The starting design is an antibody Fv modelled against a largely helical patch of HxsD, a His-Xaa-Ser system protein from Chryseobacterium.

Target sequence: MREIKFIDTTLAFSLDKSLYNESVIYKCFYWYLGDYSFDLLDNVNHFRITLKSKAARPFDEEELIFRIKNDLADYKLRAIINHETQNIRELIIAKALSNYEEETIMSSIVSDPVGFDPNAIH

Starting design: VH: EVKLVESGGGLVQPGGSRKLSCAASGFTFSDYNMAWVRQAPGKGPEWVAFIFEGSNMAYYADTVTGRFTISRENAKNTLYLEMSSLRSEDTAMYYCARTYHGSRGGAKTDYWGQGTSVTVSS VL: DVVMTQTPLSLPVSLGDQASISCRSSQSVLNYFGNNLLHWYLQKPGQSPKLLIYKASDRASGVPDRFSGSGSGTDFTLKISRVEAEDLGVYFCSQHLYIEQTFGGGTKLEIK

This is the structural model for those sequences.
């Protein structure tokens, strides 16, 4: 997180596009929508994120930044793990529900993978 | 009373296009995230697309990515779904849906429109 | 994607009977704050789905107390203590732990 600014009820900061993609950002901040209005500006080299508080609740800037850093790391890890384990999860479900039919499972897994590029998270 | 009224469905040929509209009333439309959910005959509902309240940021199911576009006009209290390259498997009732986000409670789809039918047939 | 599996597919009942519907998710739907993001919907014939139960056990506004939800993690149950004619239709469970909301295939509650 770079260029962190607090103005009134609004937190703004930048994320490097080489480290984060829109999918990770949307999944992370989906959980903030109860308390914040979320906005994302797609610039050439970075994303600009804005969170505006919806309520007149206490606003602890240091705690919010700490939460965001941890949640961004967590959702980036989930994206990596989910991509790498999707085929395994589908095989485990098939084993639990029926006789093993590898052809059907493999067709389903191959036809719908969420792509993961270790150099770009989309 | 929360009301969501879909329109724009009908019969369309494979490869065709269609634009659905949803008129919202009974709540402050610009304060809510919105979704499209579809239901094929005899099947469970399937989430299609999600749009954030304060932006044109959108997220799509893998089955429609690149073919469907969700959008909104907050000044008109209207949600849209533009569908292109339609396939027979897109045949369904299409529902406009409101998503509520609670602090720590997560998300729920709390109100659905009556739906508009899209039939993709030769 | 989180796969939601409902049983039974069809549940014939007599009016006044108790009904029980099962929902299983392919992974836990428990969020960081300890809430099970498992919701139940009722779709009456010719109507759209309506929210019945949210967070596994909380009744939506206007839902009678004869409806109750229970369960945690991956296994959930909807119970109707005394079935009335207005309760007939198709029940869907759904997870909303992720932006990619998913639904079960449905359970049709119908008269014997």
């Amino acid at each position: 997180m770079r260029e962190i600014k607090f103005i009134d009820t609004t937190l703004a900061f930048s994320l490097d596009k080489s480290l984060y993609n829109e999918s990770v950002i949307y999944k992370c901040f989906y959980w903030y929508l109860g308390d914040y209005s979320f906005d994302l500006l797609d610039n050439v080299n970075h994303f600009r994120i804005t969170l505006k508080s919806k309520a007149a609740r206490p606003f602890d800037e240091e705690e919010l930044i700490f939460r965001i850093k941890n949640d961004l790391a967590d959702y980036k890890l989930r994206a990596i793990i989910n991509h790498e384990t999707q085929n395994i999860r589908e095989l485990i479900i098939a084993k639990a529900l029926s006789n093993y039919e590898e052809e059907t499972i493999m067709s389903s897994i191959v036809s719908d993978p969420v792509g993961f590029d270790p150099n770009a998270i989309h | 009373e929360v009301k969501l009224v879909e329109s724009g469905g009908g019969l369309v040929q494979p490869g065709g296009s269609r634009k659905l509209s949803c008129a919202a009333s009974g709540f402050t439309f610009s304060d809510y995230n919105m979704a499209w959910v579809r239901q094929a005959p005899g099947k469970g509902p399937e989430w299609v697309a999600f749009i954030f309240e304060g932006s044109n940021m959108a997220y799509y199911a893998d089955t429609v990515t690149g073919r469907f576009t969700i959008s909104r006009e907050n000044a008109k209290n209207t949600l849209y779904l533009e569908m292109s390259s339609l396939r027979s498997e897109d045949t369904a009732m299409y529902y406009c849906a409101r998503t509520y986000h609670g602090s720590r409670g997560g998300a729920k789809t709390d109100y659905w429109g009556q739906g508009t039918s899209v039939t993709v047939s030769s | 994607d989180v796969v939601m599996t409902q049983t039974p597919l069809s549940l014939p009942v007599s009016l006044g009977d108790q009904a029980s519907i099962s929902c299983r998710s392919s992974q836990s739907v428990l969020n960081y704050f300890g809430n099970n993001l498992l919701h139940w919907y009722l779709q009456k014939p010719g109507q759209s789905p309506k929210l019945l139960i949210y967070k596994a056990s909380d009744r939506a506004s206007g839902v009678p107390d004869r409806f109750s939800g229970s369960g945690s993690g991956t296994d959930f149950t909807l119970k109707i203590s005394r079935v009335e004619a207005e309760d007939l239709g198709v029940y869907f469970c759904s997870q909303h732990l992720y932006i990619e909301q998913t639904f079960g295939g449905g359970t049709k509650l119908e008269i014997k």

All structures and binding changes here are computed, not measured in the lab. Numbering runs sequentially along each chain, not by an antibody scheme.

Target Y30 sits among heavy-chain F50, H101 and A107 and light-chain H96 and I99. Heavy-chain CDR-H2 covers target Y26 and L33, while the light chain lies against target W31. Salt bridges join heavy-chain E53 to target K54 and light-chain E100 to target K27. This design is our first running best.

Q: Judge the light-chain F33A+L37M+I99T variant: does predicted binding drop?

A: Yes, it drops. Light-chain L37 and I99 rest on target W31 and Y30 beforehand, while F33 grazes target R67. Disturbing that aromatic packing may be the cost, but the variant has no reliable pose and no mutation can be singled out.

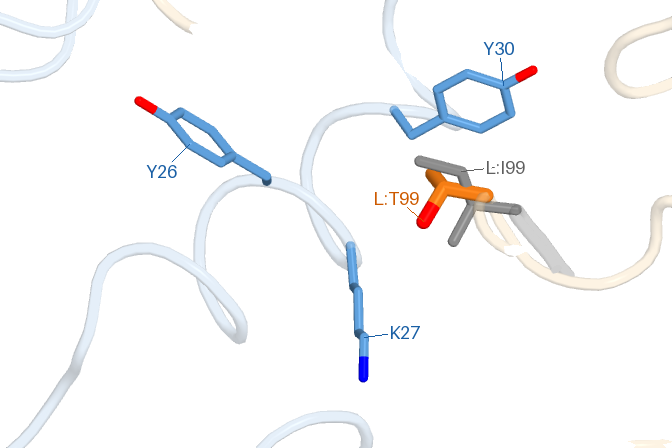
Light-chain I99T near target Y26, K27 and Y30, with the old side chain gray, the new one orange and target residues blue. Here and below, any dashes link polar atoms that lie close in one sampled model; a bond that most other predictions lack is treated as absent in the text.

Q: Would leaving light-chain Y32R off the panel mean missing a better binder?

A: Yes, it is predicted to bind better and becomes the running best. The tyrosine has no steady partner, whereas arginine forms a salt bridge with target D71 and lies along target R67. That pairing probably outweighs the nearby like charge and a hydrogen bond lost between heavy-chain H101 and target Y30 as the pose shifts.

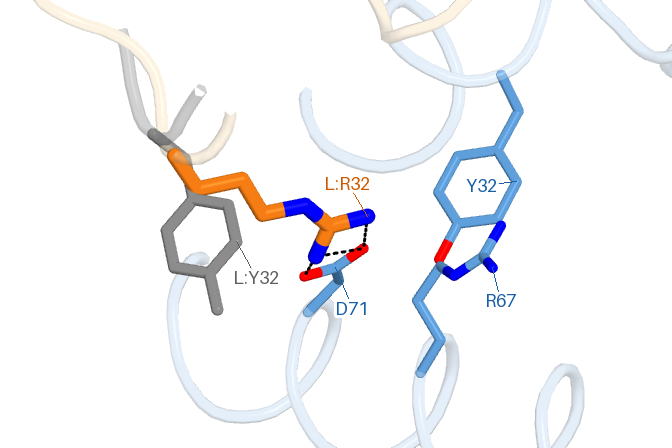
Light-chain Y32R with target Y32, R67 and D71.

Q: Would you expect heavy-chain N56D+A58G with light-chain I99P to loosen the hold?

A: No, the modelled hold is about the same, and the running best stays. The heavy-chain positions hardly engage the target either way. Proline keeps target Y30 and adds Y26, perhaps offsetting packing lost elsewhere.

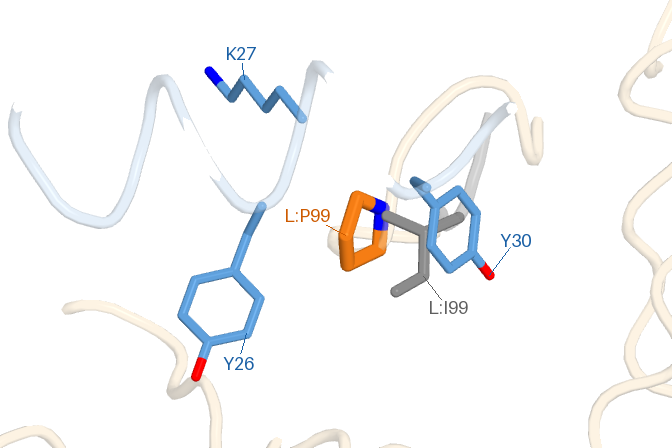
Light-chain I99P with target Y26, K27 and Y30.

Q: If the binder carried heavy-chain E53M, would binding get stronger?

A: No, it is predicted to weaken sharply. Glutamate hydrogen-bonds to target S37 and pairs with K54. Methionine can replace neither interaction, and no dependable pose emerges, suggesting that this arrangement relies on those polar links.

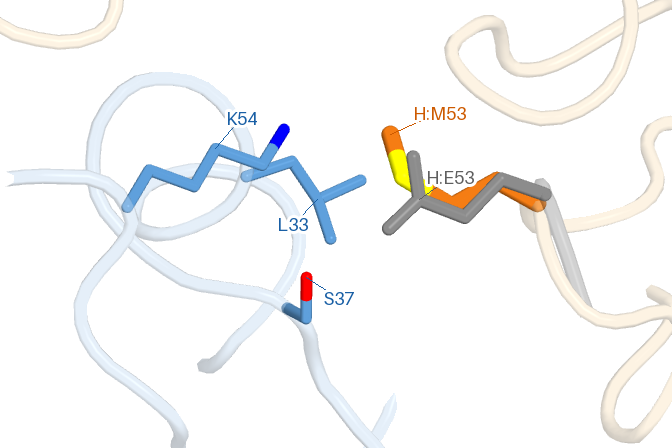
Heavy-chain E53M laid onto the earlier pose, with target L33, S37 and K54.

Q: Does heavy-chain Y59F with light-chain N31T+E100I favour or disfavour binding?

A: It disfavours predicted binding. The mutations remove the hydroxyl bonded to target S23, alter a neighbour of target W31 and erase the charge paired with target K27. With no trustworthy pose, we cannot say which matters.

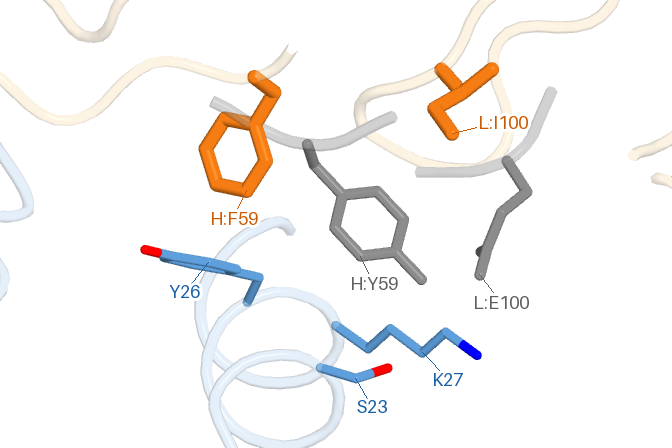
Heavy-chain Y59F and light-chain E100I with target S23, Y26 and K27.

Q: Judge heavy-chain F50S: does binding drop?

A: Yes, computed binding drops. Phenylalanine presses against target Y30 and L33, while serine makes no lasting contact, probably because it is too small to fill that space. Heavy-chain E53 also loses its bond to target S37.

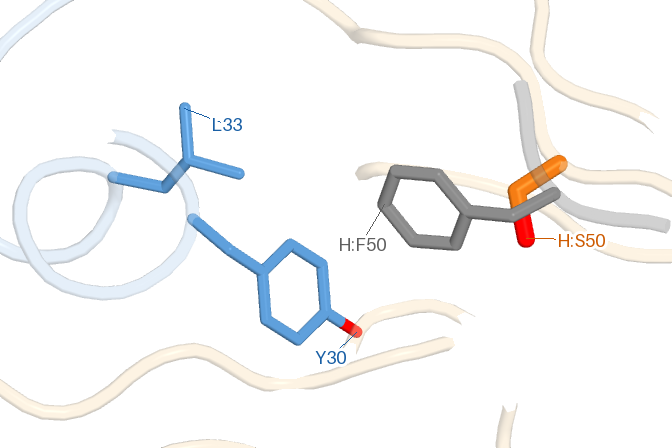
Heavy-chain F50S with target Y30 and L33.

Q: If we set aside heavy-chain N33D, do we miss a better binder?

A: No, predicted binding declines steeply. Asparagine only brushes target L33, and the variant cannot be placed reliably, so contacts explain little. A negative charge beside a hydrophobic patch may be costly.

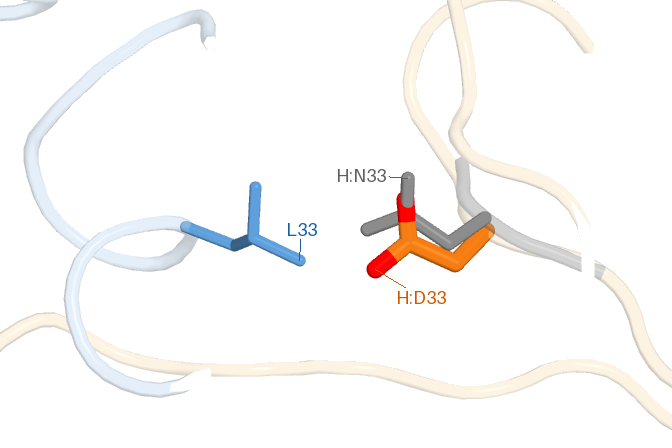
Heavy-chain N33D laid onto the earlier pose, with target L33.

Q: Would you expect heavy-chain Y59L+R104G with light-chain Y98K to loosen the hold?

A: No, the modelled hold tightens, making this the running best. Leucine gives up the hydrogen bond to target S23 and lies against Y26 and K27. Glycine removes a glancing contact with target D35, and lysine abandons target Y75 and R78. In the shifted pose, heavy-chain F52 gains target Y30 and light-chain I99 gains target K27 and W31. Repacking around this helix may explain the gain, which belongs to the set.

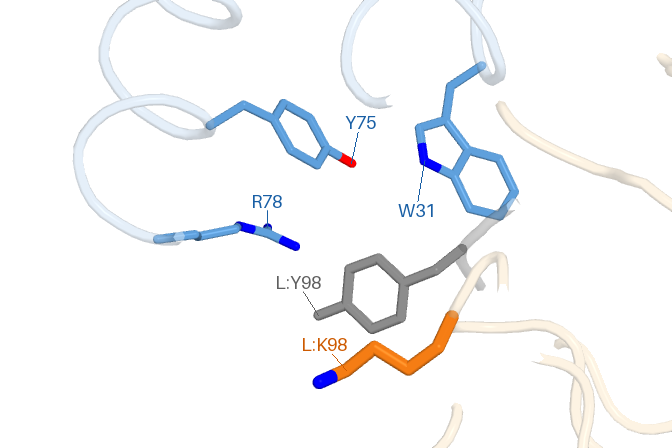
Light-chain Y98K with target W31, Y75 and R78.

Q: With heavy-chain D31S+F52P+L59I, would binding get stronger?

A: No, it is expected to weaken instead. Heavy-chain F52 spans target Y26, Y30, L33 and F38, but proline keeps only L33. Losing the ring is a plausible cause, although isoleucine also trades target K27 for Y30, and serine loses a faint touch on target K54.

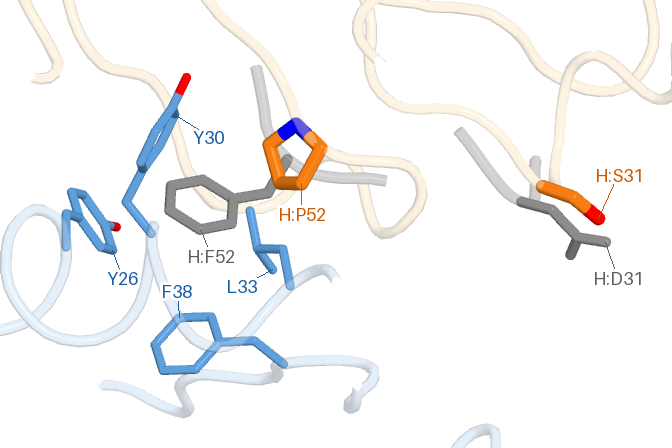
Heavy-chain F52P+D31S with target Y26, Y30, L33 and F38.

Q: Does heavy-chain S103K favour or disfavour binding?

A: Neither, in the prediction, so it is not kept. Serine skims target D35, and lysine skims G34 and D35 without forming a salt bridge. Opposite charges nearby need not pair.

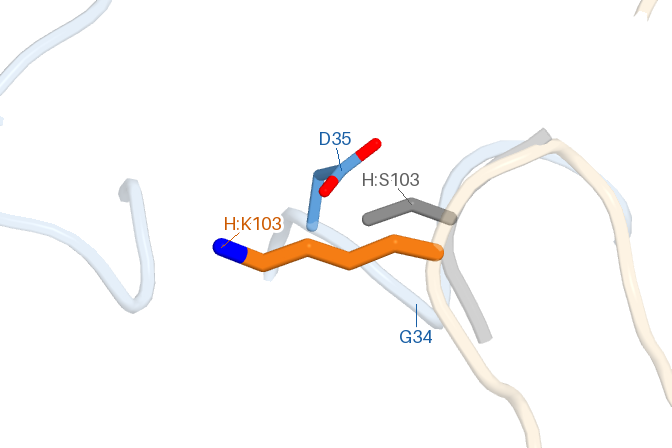
Heavy-chain S103K with target G34 and D35.

Q: Judge heavy-chain M57L: does binding drop?

A: No, predicted binding holds steady, and methionine stays. Leucine retains target Y26 but exchanges F38, D39 and L40 for S23. The shifted pose gains hydrogen bonds to target Y26 and the Y30 backbone while losing packing on L33, apparently an even trade.

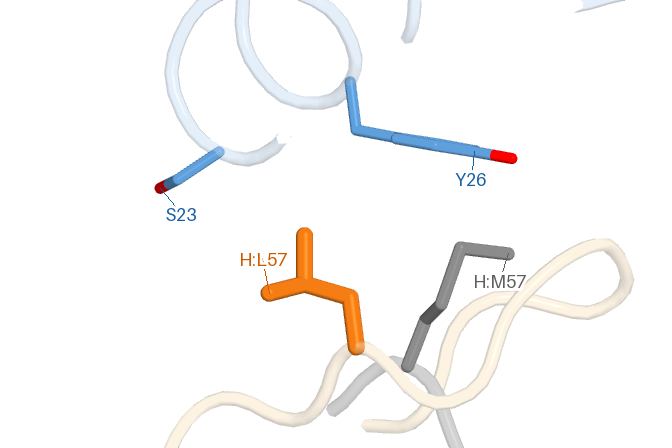
Heavy-chain M57L with target S23 and Y26, the old binder laid onto the new pose.

Q: Would skipping heavy-chain E53M on the present running best mean missing a better binder?

A: Yes, it now binds better in the prediction and is carried forward. Methionine gives up the bond to target S37 and settles on L33, as heavy-chain F50 and F52 leave that residue. Why the reversal? Here the glutamate already lacks its salt bridge to target K54, so replacing it probably costs less.

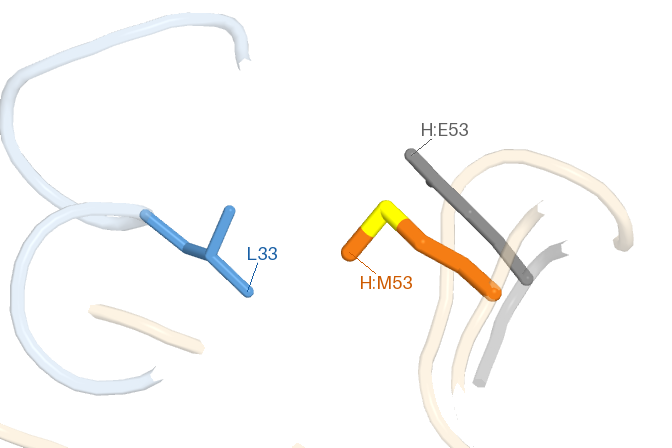
Heavy-chain E53M with target L33, the old binder laid onto the new pose.

Q: Would you expect light-chain H96D to loosen the hold?

A: Yes, the modelled hold loosens greatly. Histidine hydrogen-bonds to target Y30, whereas aspartate merely grazes W31. Heavy-chain H101 also loses its bond to the target Y30 backbone, suggesting that light-chain H96 helps seat this tyrosine between the chains.

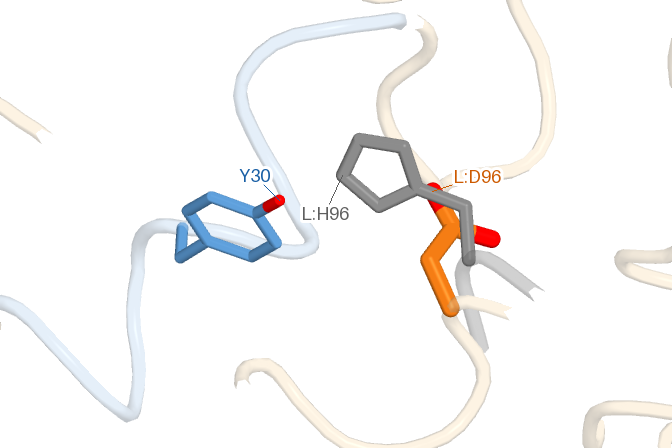
Light-chain H96D with target Y30, the old binder laid onto the new pose.

Q: If the binder carried heavy-chain A107P, would binding get stronger?

A: No, computed binding stays about the same, and the running best stands. In CDR-H3, proline keeps alanine's contact with target Y30 and adds W31, without evident benefit.

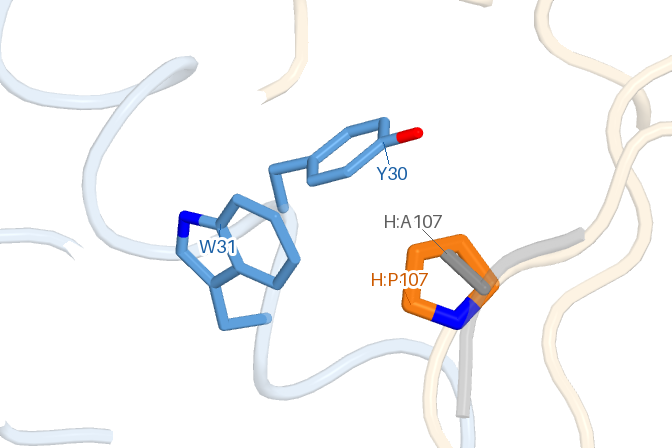
Heavy-chain A107P with target Y30 and W31, the old binder laid onto the new pose.

Q: Does heavy-chain M57H with light-chain R32Y+K98Y favour or disfavour binding?

A: It strongly disfavours predicted binding. Histidine keeps methionine's contacts with target E22, S23 and Y26, and light-chain Y98 regains target Y75 and R78. Light-chain Y32 still meets target R67 but loses the salt bridge to D71. That loss is a likely contributor, since arginine alone helps in the earlier variant.

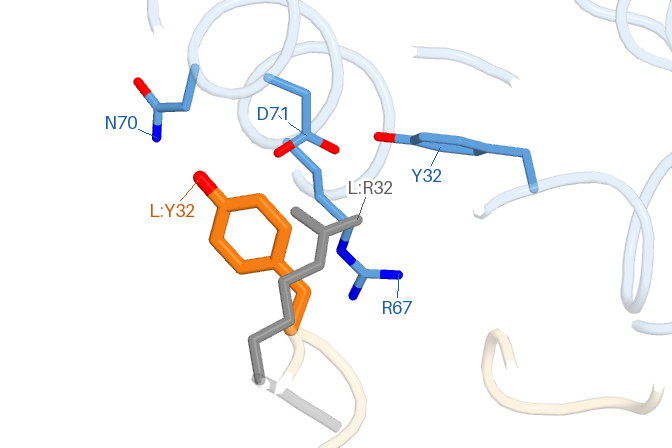
Light-chain R32Y with target Y32, R67, N70 and D71.

Q: Judge heavy-chain M57V+A107P with light-chain L97I: does binding drop?

A: No, predicted binding climbs, giving a new running best. Valine retains target E22, S23 and Y26, proline adds target W31, and isoleucine, like leucine, scarcely reaches W31. Light-chain I99 also gains packing there. Since proline alone changes little, the benefit presumably needs the other mutations or the combination.

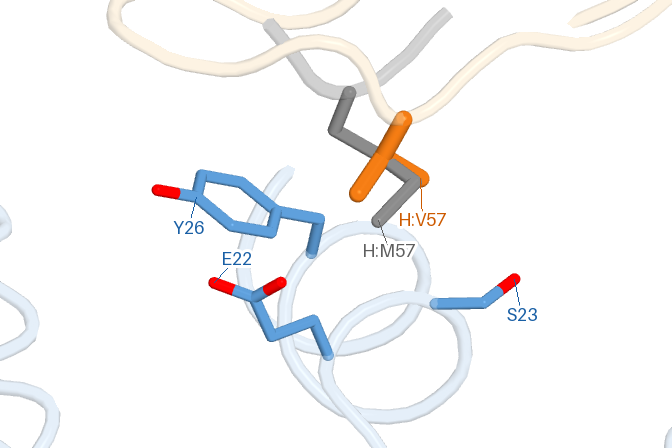
Heavy-chain M57V with target E22, S23 and Y26.

This variant is the overall best, predicted to bind far better than the start, with a confidently modelled interface. It carries heavy-chain E53M+M57V+Y59L+R104G+A107P and light-chain Y32R+L97I+Y98K.

Final design: VH: EVKLVESGGGLVQPGGSRKLSCAASGFTFSDYNMAWVRQAPGKGPEWVAFIFMGSNVALYADTVTGRFTISRENAKNTLYLEMSSLRSEDTAMYYCARTYHGSGGGPKTDYWGQGTSVTVSS VL: DVVMTQTPLSLPVSLGDQASISCRSSQSVLNRFGNNLLHWYLQKPGQSPKLLIYKASDRASGVPDRFSGSGSGTDFTLKISRVEAEDLGVYFCSQHIKIEQTFGGGTKLEIK

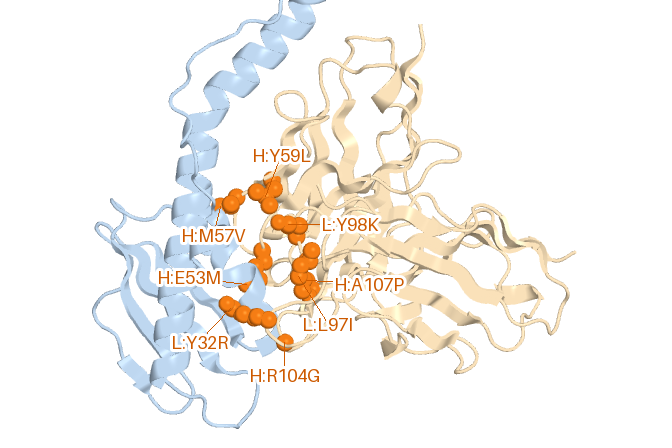
The final complex, with the target pale blue, the binder pale orange and side chains that differ from the start as orange spheres.

So what does this target want? The predictions favour hydrophobic cover over its Y26, Y30, W31 and L33. Keep aromatic rings at heavy-chain 50 and probably 52. Aliphatic side chains fit at heavy-chain 57, 59 and 107 and light-chain 99, though none is shown to help alone. For polar anchors, the predictions favour light-chain H96 bonding to target Y30, supported by heavy-chain H101, and light-chain R32 pairing with target D71.

Avoid aspartate at heavy-chain 33 or light-chain 96, and avoid shrinking the central rings. At heavy-chain 53, check the pose first: glutamate is favoured while it pairs with target K54, and methionine against target L33 once that pairing is gone.